# Mutating a nanobody against ThiS

The target is the thiamine biosynthesis protein ThiS from Marinilabiliales.

Target sequence: MFVYLNNEQVVLSDEASLHALLEEKGIDKKKGIAVAVNNKVIRASEWASKQLSENDKVLVISATKGG

Starting nanobody, numbered sequentially along the chain: QVQLVESGGGLVQAGGSLRLSCAASGFTAHTYLIAWYRQAPGKQRELVAAIDFEGDTAYADFVKGRFTISRGNAKNTVYLQMNSLSVEDTAVYYCATFVRTSGGRYTSYWGQGTQVTVSS

In silico complex, binder last:
């Protein structure tokens, strides 16, 4: 399936969790971030249980603008 | 055009409380989220809290229940209630929003910041 991470389109397996996406991109252990899916905030404790769907819009809100 | 204006900063004693406000204008804000960040001198800007359009929230680990982010009835104002403040909370506090444009891209908008100073 395809999802968006910030402004990047990412290909994932069809049953990937939000945590799986973040781990693949090396983000899952970063401090000081928040994550939203389709403008809905997902708490860090819920990343592993949040399943992604085709065309989900994932926003990572980080400490740096470059990131 | 999107504008964000922070207010409510000031000097406060350790253990005290402040409420920051983020007033947003220049868009219909019904579907975006608002985040508070802070930056202390010599440090990188760090996320404090975020709130989505439905009122669901996330907080940085260092907040630990001391701060509460909320959206006002006017929908274009977001508050950060800060309780149990310590000198380590001294920073410029910024609000930001993230708007997804056509084509799926996010654009970020930032306020100018409000100073919070906590004295011992």
């Amino acid at each position: 399936m395809f999802v968006y991470l910030n402004n990047e389109q990412v290909v994932l397996s069809d049953e990937a969790s939000l945590h799986a996406l973040l781990e693949e991109k090396g983000i899952d252990k970063k401090k000081g971030i928040a994550v939203a899916v389709n403008n809905k905030v997902i708490r860090a404790s819920e990343w592993a249980s949040k399943q992604l769907s085709e065309n989900d819009k994932v926003l990572v809100i980080s400490a740096t603008k470059g990131g | 055009q999107v504008q964000l204006v922070e207010s409510g900063g000031g000097l406060v004693q350790a253990g005290g409380s402040l409420r920051l406000s983020c007033a947003a204008s220049g868009f219909t804000a019904h579907t975006y989220l608002i985040a508070w960040y802070r930056q202390a001198p010599g440090k990188q800007r760090e996320l404090v809290a975020a709130i989505d359009f439905e009122g669901d929230t996330a907080y940085a680990d260092f907040v630990k229940g001391r701060f509460t982010i909320s959206r006002g009835n006017a929908k274009n104002t977001v508050y950060l209630q800060m309780n149990s403040l310590s000198v380590e909370d001294t920073a410029v506090y910024y609000c930001a929003t993230f708007v997804r444009t056509s084509g799926g891209r996010y654009t970020s908008y930032w306020g100018q910041g409000t100073q919070v100073t906590v004295s011992s």

All structures and binding outcomes described here are computational predictions, not measurements.

## The CDR3 loop

The first trial, R100L, replaces a binder arginine that lies against target K57. The mutation is predicted to strengthen binding, and the variant becomes the running best. Leucine keeps the contact, while binder Y106 gains hydrogen bonds to the backbone of target N39 and K57, and binder D52 gains a salt bridge to target K40. Removing a positive charge beside a lysine probably relieves repulsion.

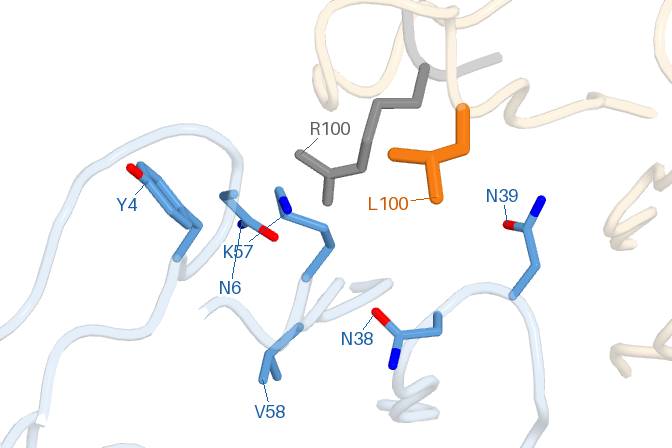
R100L near target N38, N39 and K57, with the old side chain gray, the new one orange and target residues blue. The close-ups each come from a single predicted structure, whose polar contacts are dashed; the description keeps to bonds found in a majority of the models.

R105Y changes an arginine that rests on target N7 and hydrogen-bonds to its backbone. Predicted binding is essentially unchanged, so R105 stays. Tyrosine touches the same residue without the hydrogen bond, suggesting that this bond contributes little.

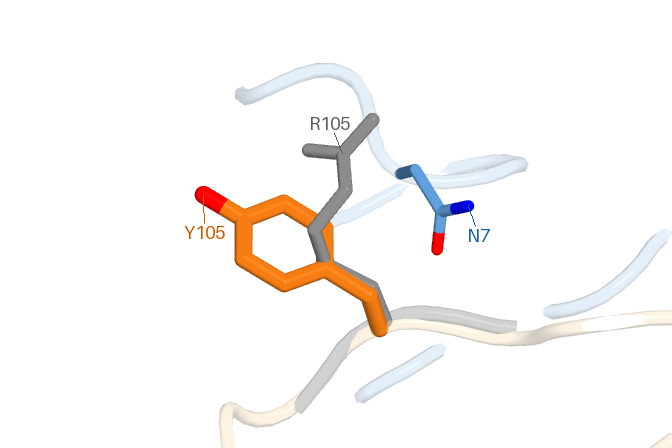
R105Y beside target N7.

L100S puts a small polar residue in place of the leucine against target K57. The calculation disfavors it. Serine only grazes target N39 and K57, and binder Y106 loses its bond to the target N39 backbone. Lack of charge thus seems insufficient here: leucine probably also supplies nonpolar bulk against the lysine's hydrocarbon stem.

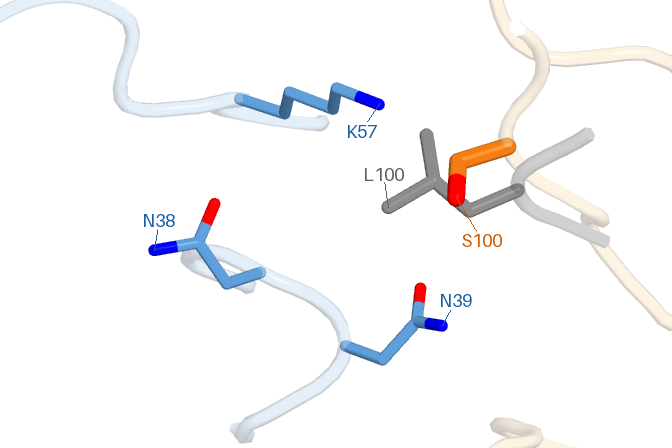
L100S with target N38, N39 and K57.

## CDR2 and its surroundings

F53S removes an aromatic ring in marginal contact with target N39. The variant performs much like the running best in silico and is not kept. Serine makes no persistent contact; binder D52 and D56 lose their salt bridges to target K40, while the backbone of binder F98 gains a hydrogen bond to target N39. The ring appears dispensable.

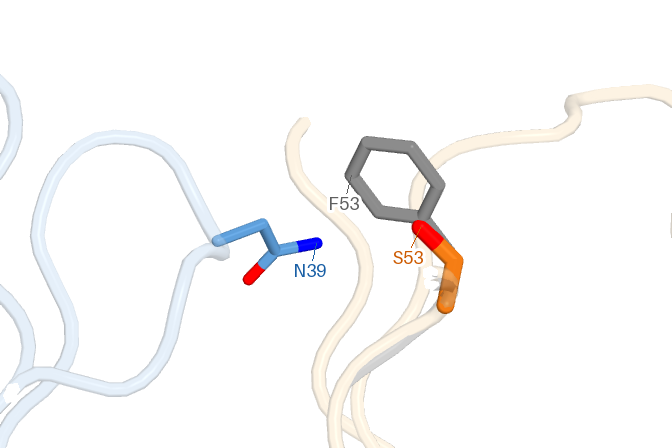
F53S beside target N39.

A50K lengthens an alanine that lightly brushes target A34 and I61. It is predicted to weaken binding severely, and the nanobody can no longer be placed with confidence. A long, charged side chain plausibly finds neither room nor a partner against these nonpolar strand residues.

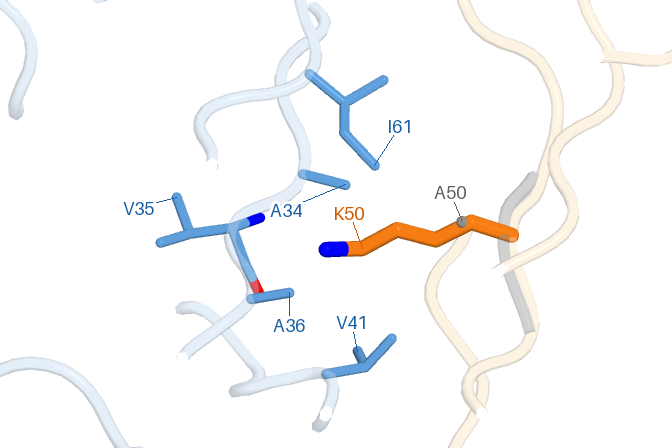
A50K laid onto the earlier design's pose, near target A34, A36, V41 and I61.

## CDR2 and CDR3 across the target surface

D56E + Y106H alters two binder residues: the aspartate paired with target K40, and the tyrosine that covers target K57 and L59 and hydrogen-bonds to N7, N39 and K57. The pair underperforms in silico. Glutamate instead pairs with target R43 and touches V41, and binder D52 loses its salt bridge. Histidine retains only the backbone bond to target N7 and contact with L59. The smaller ring is a likely cause, although the two mutations cannot be separated.

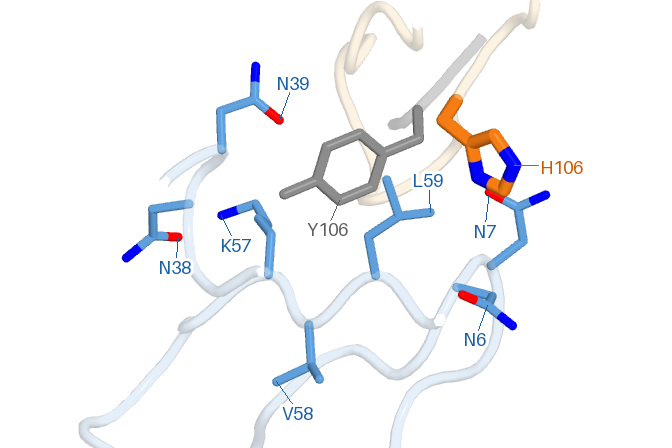
Y106H among target N7, N39, K57 and L59.

D56Y + G104W replaces the same aspartate along with a glycine that skims target N7 and K57. Weaker binding is predicted. The tyrosine meets target V41 and the tryptophan meets target Y4 and K57, but binder positions 52 and 56 lose their salt bridges. Binder L47 and F98 also lose contact with target A34 and I61, respectively, so the added bulk may disturb the central packing.

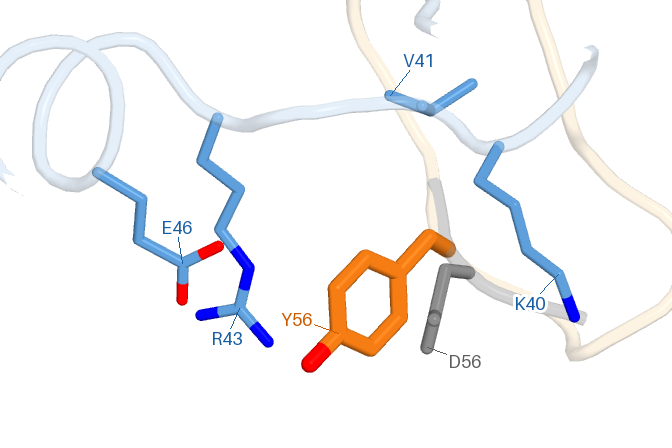
D56Y near target K40, V41 and R43.

F98E substitutes an acid for the phenylalanine seated on target L59 and I61. The calculation strongly disfavors it and yields no reliable arrangement of the complex. The probable cost is twofold: hydrophobic contact is lost, and a carboxylate would have to shed water to occupy a nonpolar site.

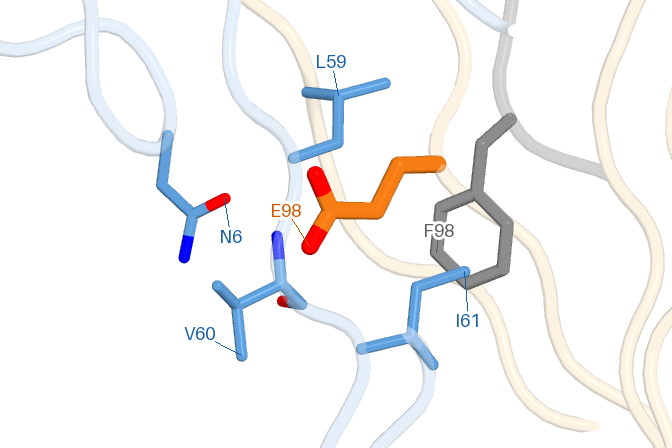
F98E with target L59, V60 and I61.

T57Q extends a threonine that scarcely reaches target V41 and R43. The calculation shows no real preference, and threonine remains. Glutamine is just as loosely engaged, which may explain the result, although binder D52 loses its salt bridge to target K40 and binder E54 its packing there.

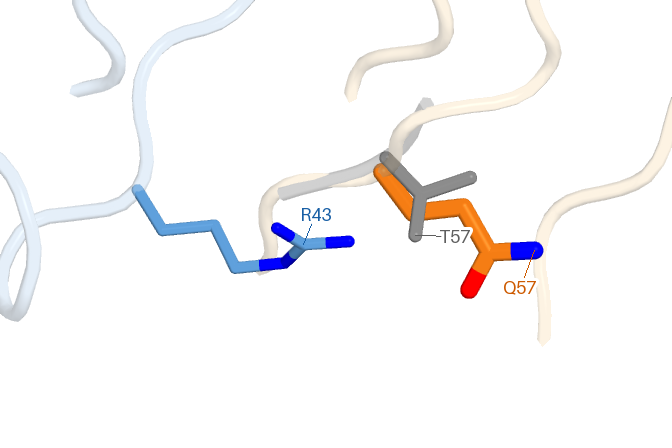
T57Q beside target R43.

D52Q + T57W changes that threonine together with an aspartate that lies against target K40 and V41, pairing with the lysine and hydrogen-bonding to the valine backbone. Predicted binding stays level, leaving the running best in place. Glutamine bonds to the backbone of target N39 and V41, while tryptophan finds no lasting partner. The extra hydrogen bond and new packing by binder L33 and L100 may offset the salt bridges lost at binder positions 52 and 54.

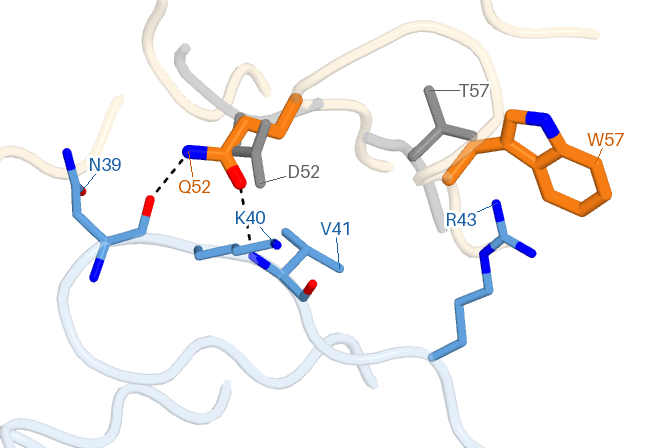
D52Q + T57W with target N39, K40, V41 and R43.

## Around target I61 and the N39–V41 loop

L33F enlarges a CDR1 leucine in contact with target I61. This variant underperforms in silico, even though phenylalanine reaches target A36 and L59 as well as I61. The contacts do not explain the result.

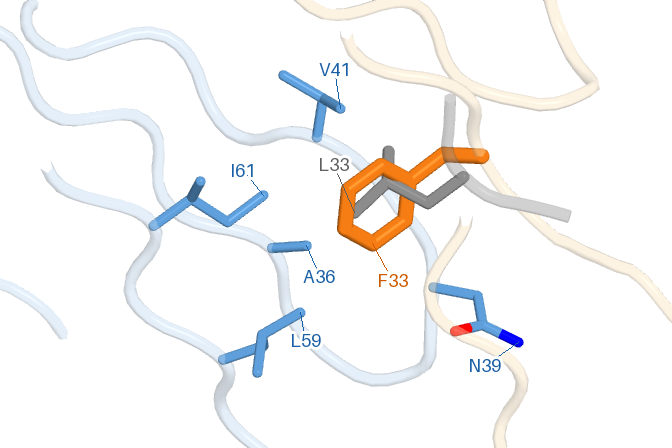
L33F among target A36, L59 and I61.

L33W + D52F places aromatic rings at that leucine and at the aspartate bonded to target K40 and V41. The combination is disfavored by the calculation, and its binding geometry is uncertain. Crowding at binder position 33, loss of polar bonds at 52, or both could be responsible.

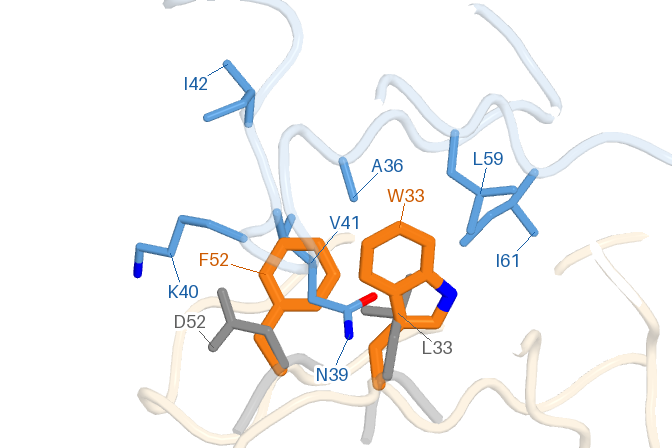
L33W + D52F laid onto the earlier design's pose, near target N39, K40, V41 and I61.

D52R reverses the charge of the same aspartate facing target K40. It is predicted to weaken binding, and no dependable model of the complex emerges. Since neutral glutamine is tolerated alongside T57W, repulsion or excess length is a likelier cause than the missing salt bridge alone.

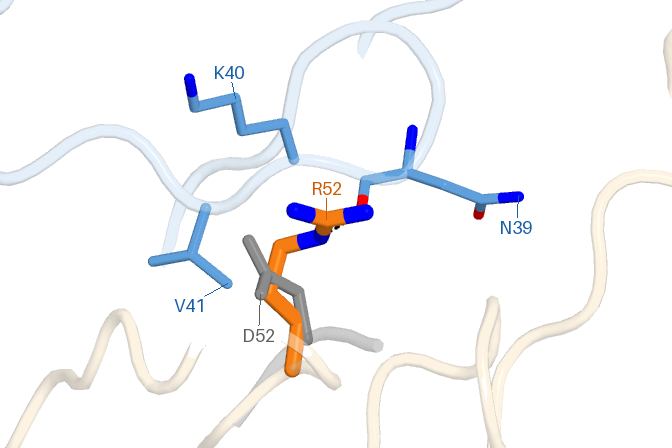
D52R with target N39, K40 and V41.

L33I + Y106W swaps the leucine on target I61 for its isomer and enlarges the ring lying over target K57 and L59. The pair outperforms the running best in silico and replaces it. Isoleucine now contacts target N39. Tryptophan keeps the backbone bond to target N7 and spreads across N39, K57, V58 and L59, while binder Y37 gains contact with target T64. Broader packing may outweigh the loss of the tyrosine's side-chain hydrogen bonds and of the salt bridges from binder D52 and D56, but neither mutation can be credited alone.

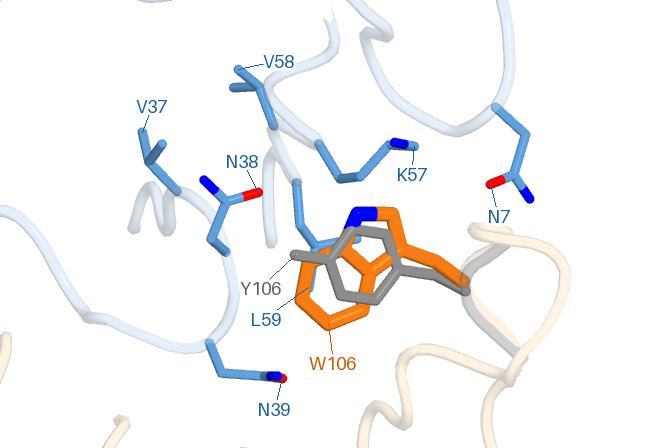
Y106W among target N7, N39, K57, V58 and L59.

## CDR1 and the edge near target R43

A29D + D56V changes an alanine with no stable target contact and an aspartate that now only brushes target V41 and R43. The calculation favors the pair, and both are carried forward. Valine settles against those two residues, and binder L100 gains contact with target N39, although binder E54 loses its packing on target K40. Binder D29 remains unengaged. The valine's packing is a plausible explanation, but a contribution from D29 cannot be excluded.

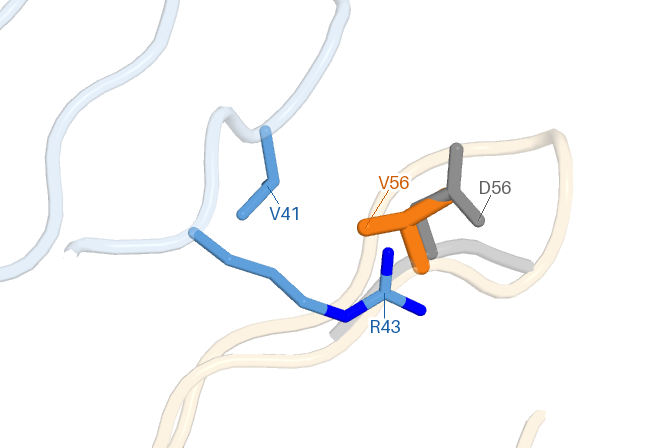
D56V beside target V41 and R43.

H30N replaces a CDR1 histidine that has no regular partner on the target. Predicted binding hardly moves, and histidine is retained. Asparagine likewise finds no partner, consistent with a position outside the interface.

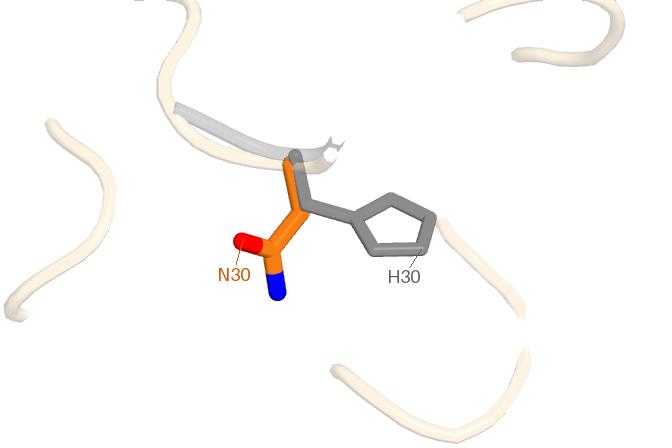
H30N, with no target residue near enough to be drawn.

V56Q introduces an amide in place of the valine against target V41 and R43. The two designs are comparable in silico, so valine stays. Glutamine trades the packing for a hydrogen bond to target R43, apparently an even exchange.

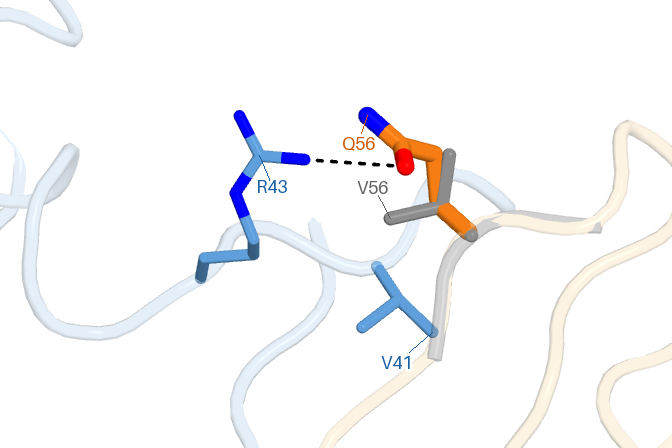
V56Q beside target V41 and R43.

## The interface as a whole

The best design carries A29D + L33I + D56V + R100L + Y106W. It far outperforms the starting nanobody in silico, and its interface is predicted with moderate confidence.

Final sequence: QVQLVESGGGLVQAGGSLRLSCAASGFTDHTYIIAWYRQAPGKQRELVAAIDFEGVTAYADFVKGRFTISRGNAKNTVYLQMNSLSVEDTAVYYCATFVLTSGGRWTSYWGQGTQVTVSS

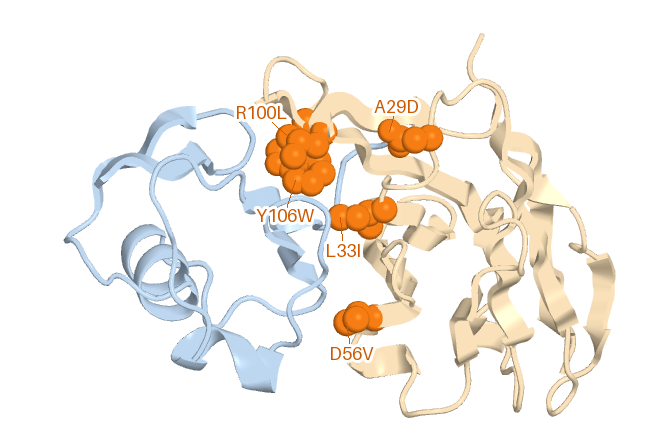
The final complex, with the target pale blue, the binder pale orange and side chains that differ from the start as orange spheres.

The predictions favor hydrophobic coverage of the target from K57 to I61: phenylalanine at binder position 98, leucine rather than arginine or serine at 100, and a large aromatic ring at 106, with tryptophan favored in combination with I33. In the model, the binder's unmutated framework extends the interface, with Y37 and L47 on target I61, R45 and W110 on target T64, and D61 paired with target K31.

Opposite target K40 and V41, binder position 52 appears to suit an acidic or neutral side chain that can hydrogen-bond to the target backbone. Binder E54 pairs with that lysine, although individual salt bridges to it seem expendable. Binder position 56 accepts valine or glutamine, and positions 30, 53, 57 and 105 tolerate the substitutions tried.

The predictions argue most strongly against placing charge on the target's nonpolar strands, as in A50K and F98E. They also disfavor arginine at binder position 52 and aromatic bulk at 33.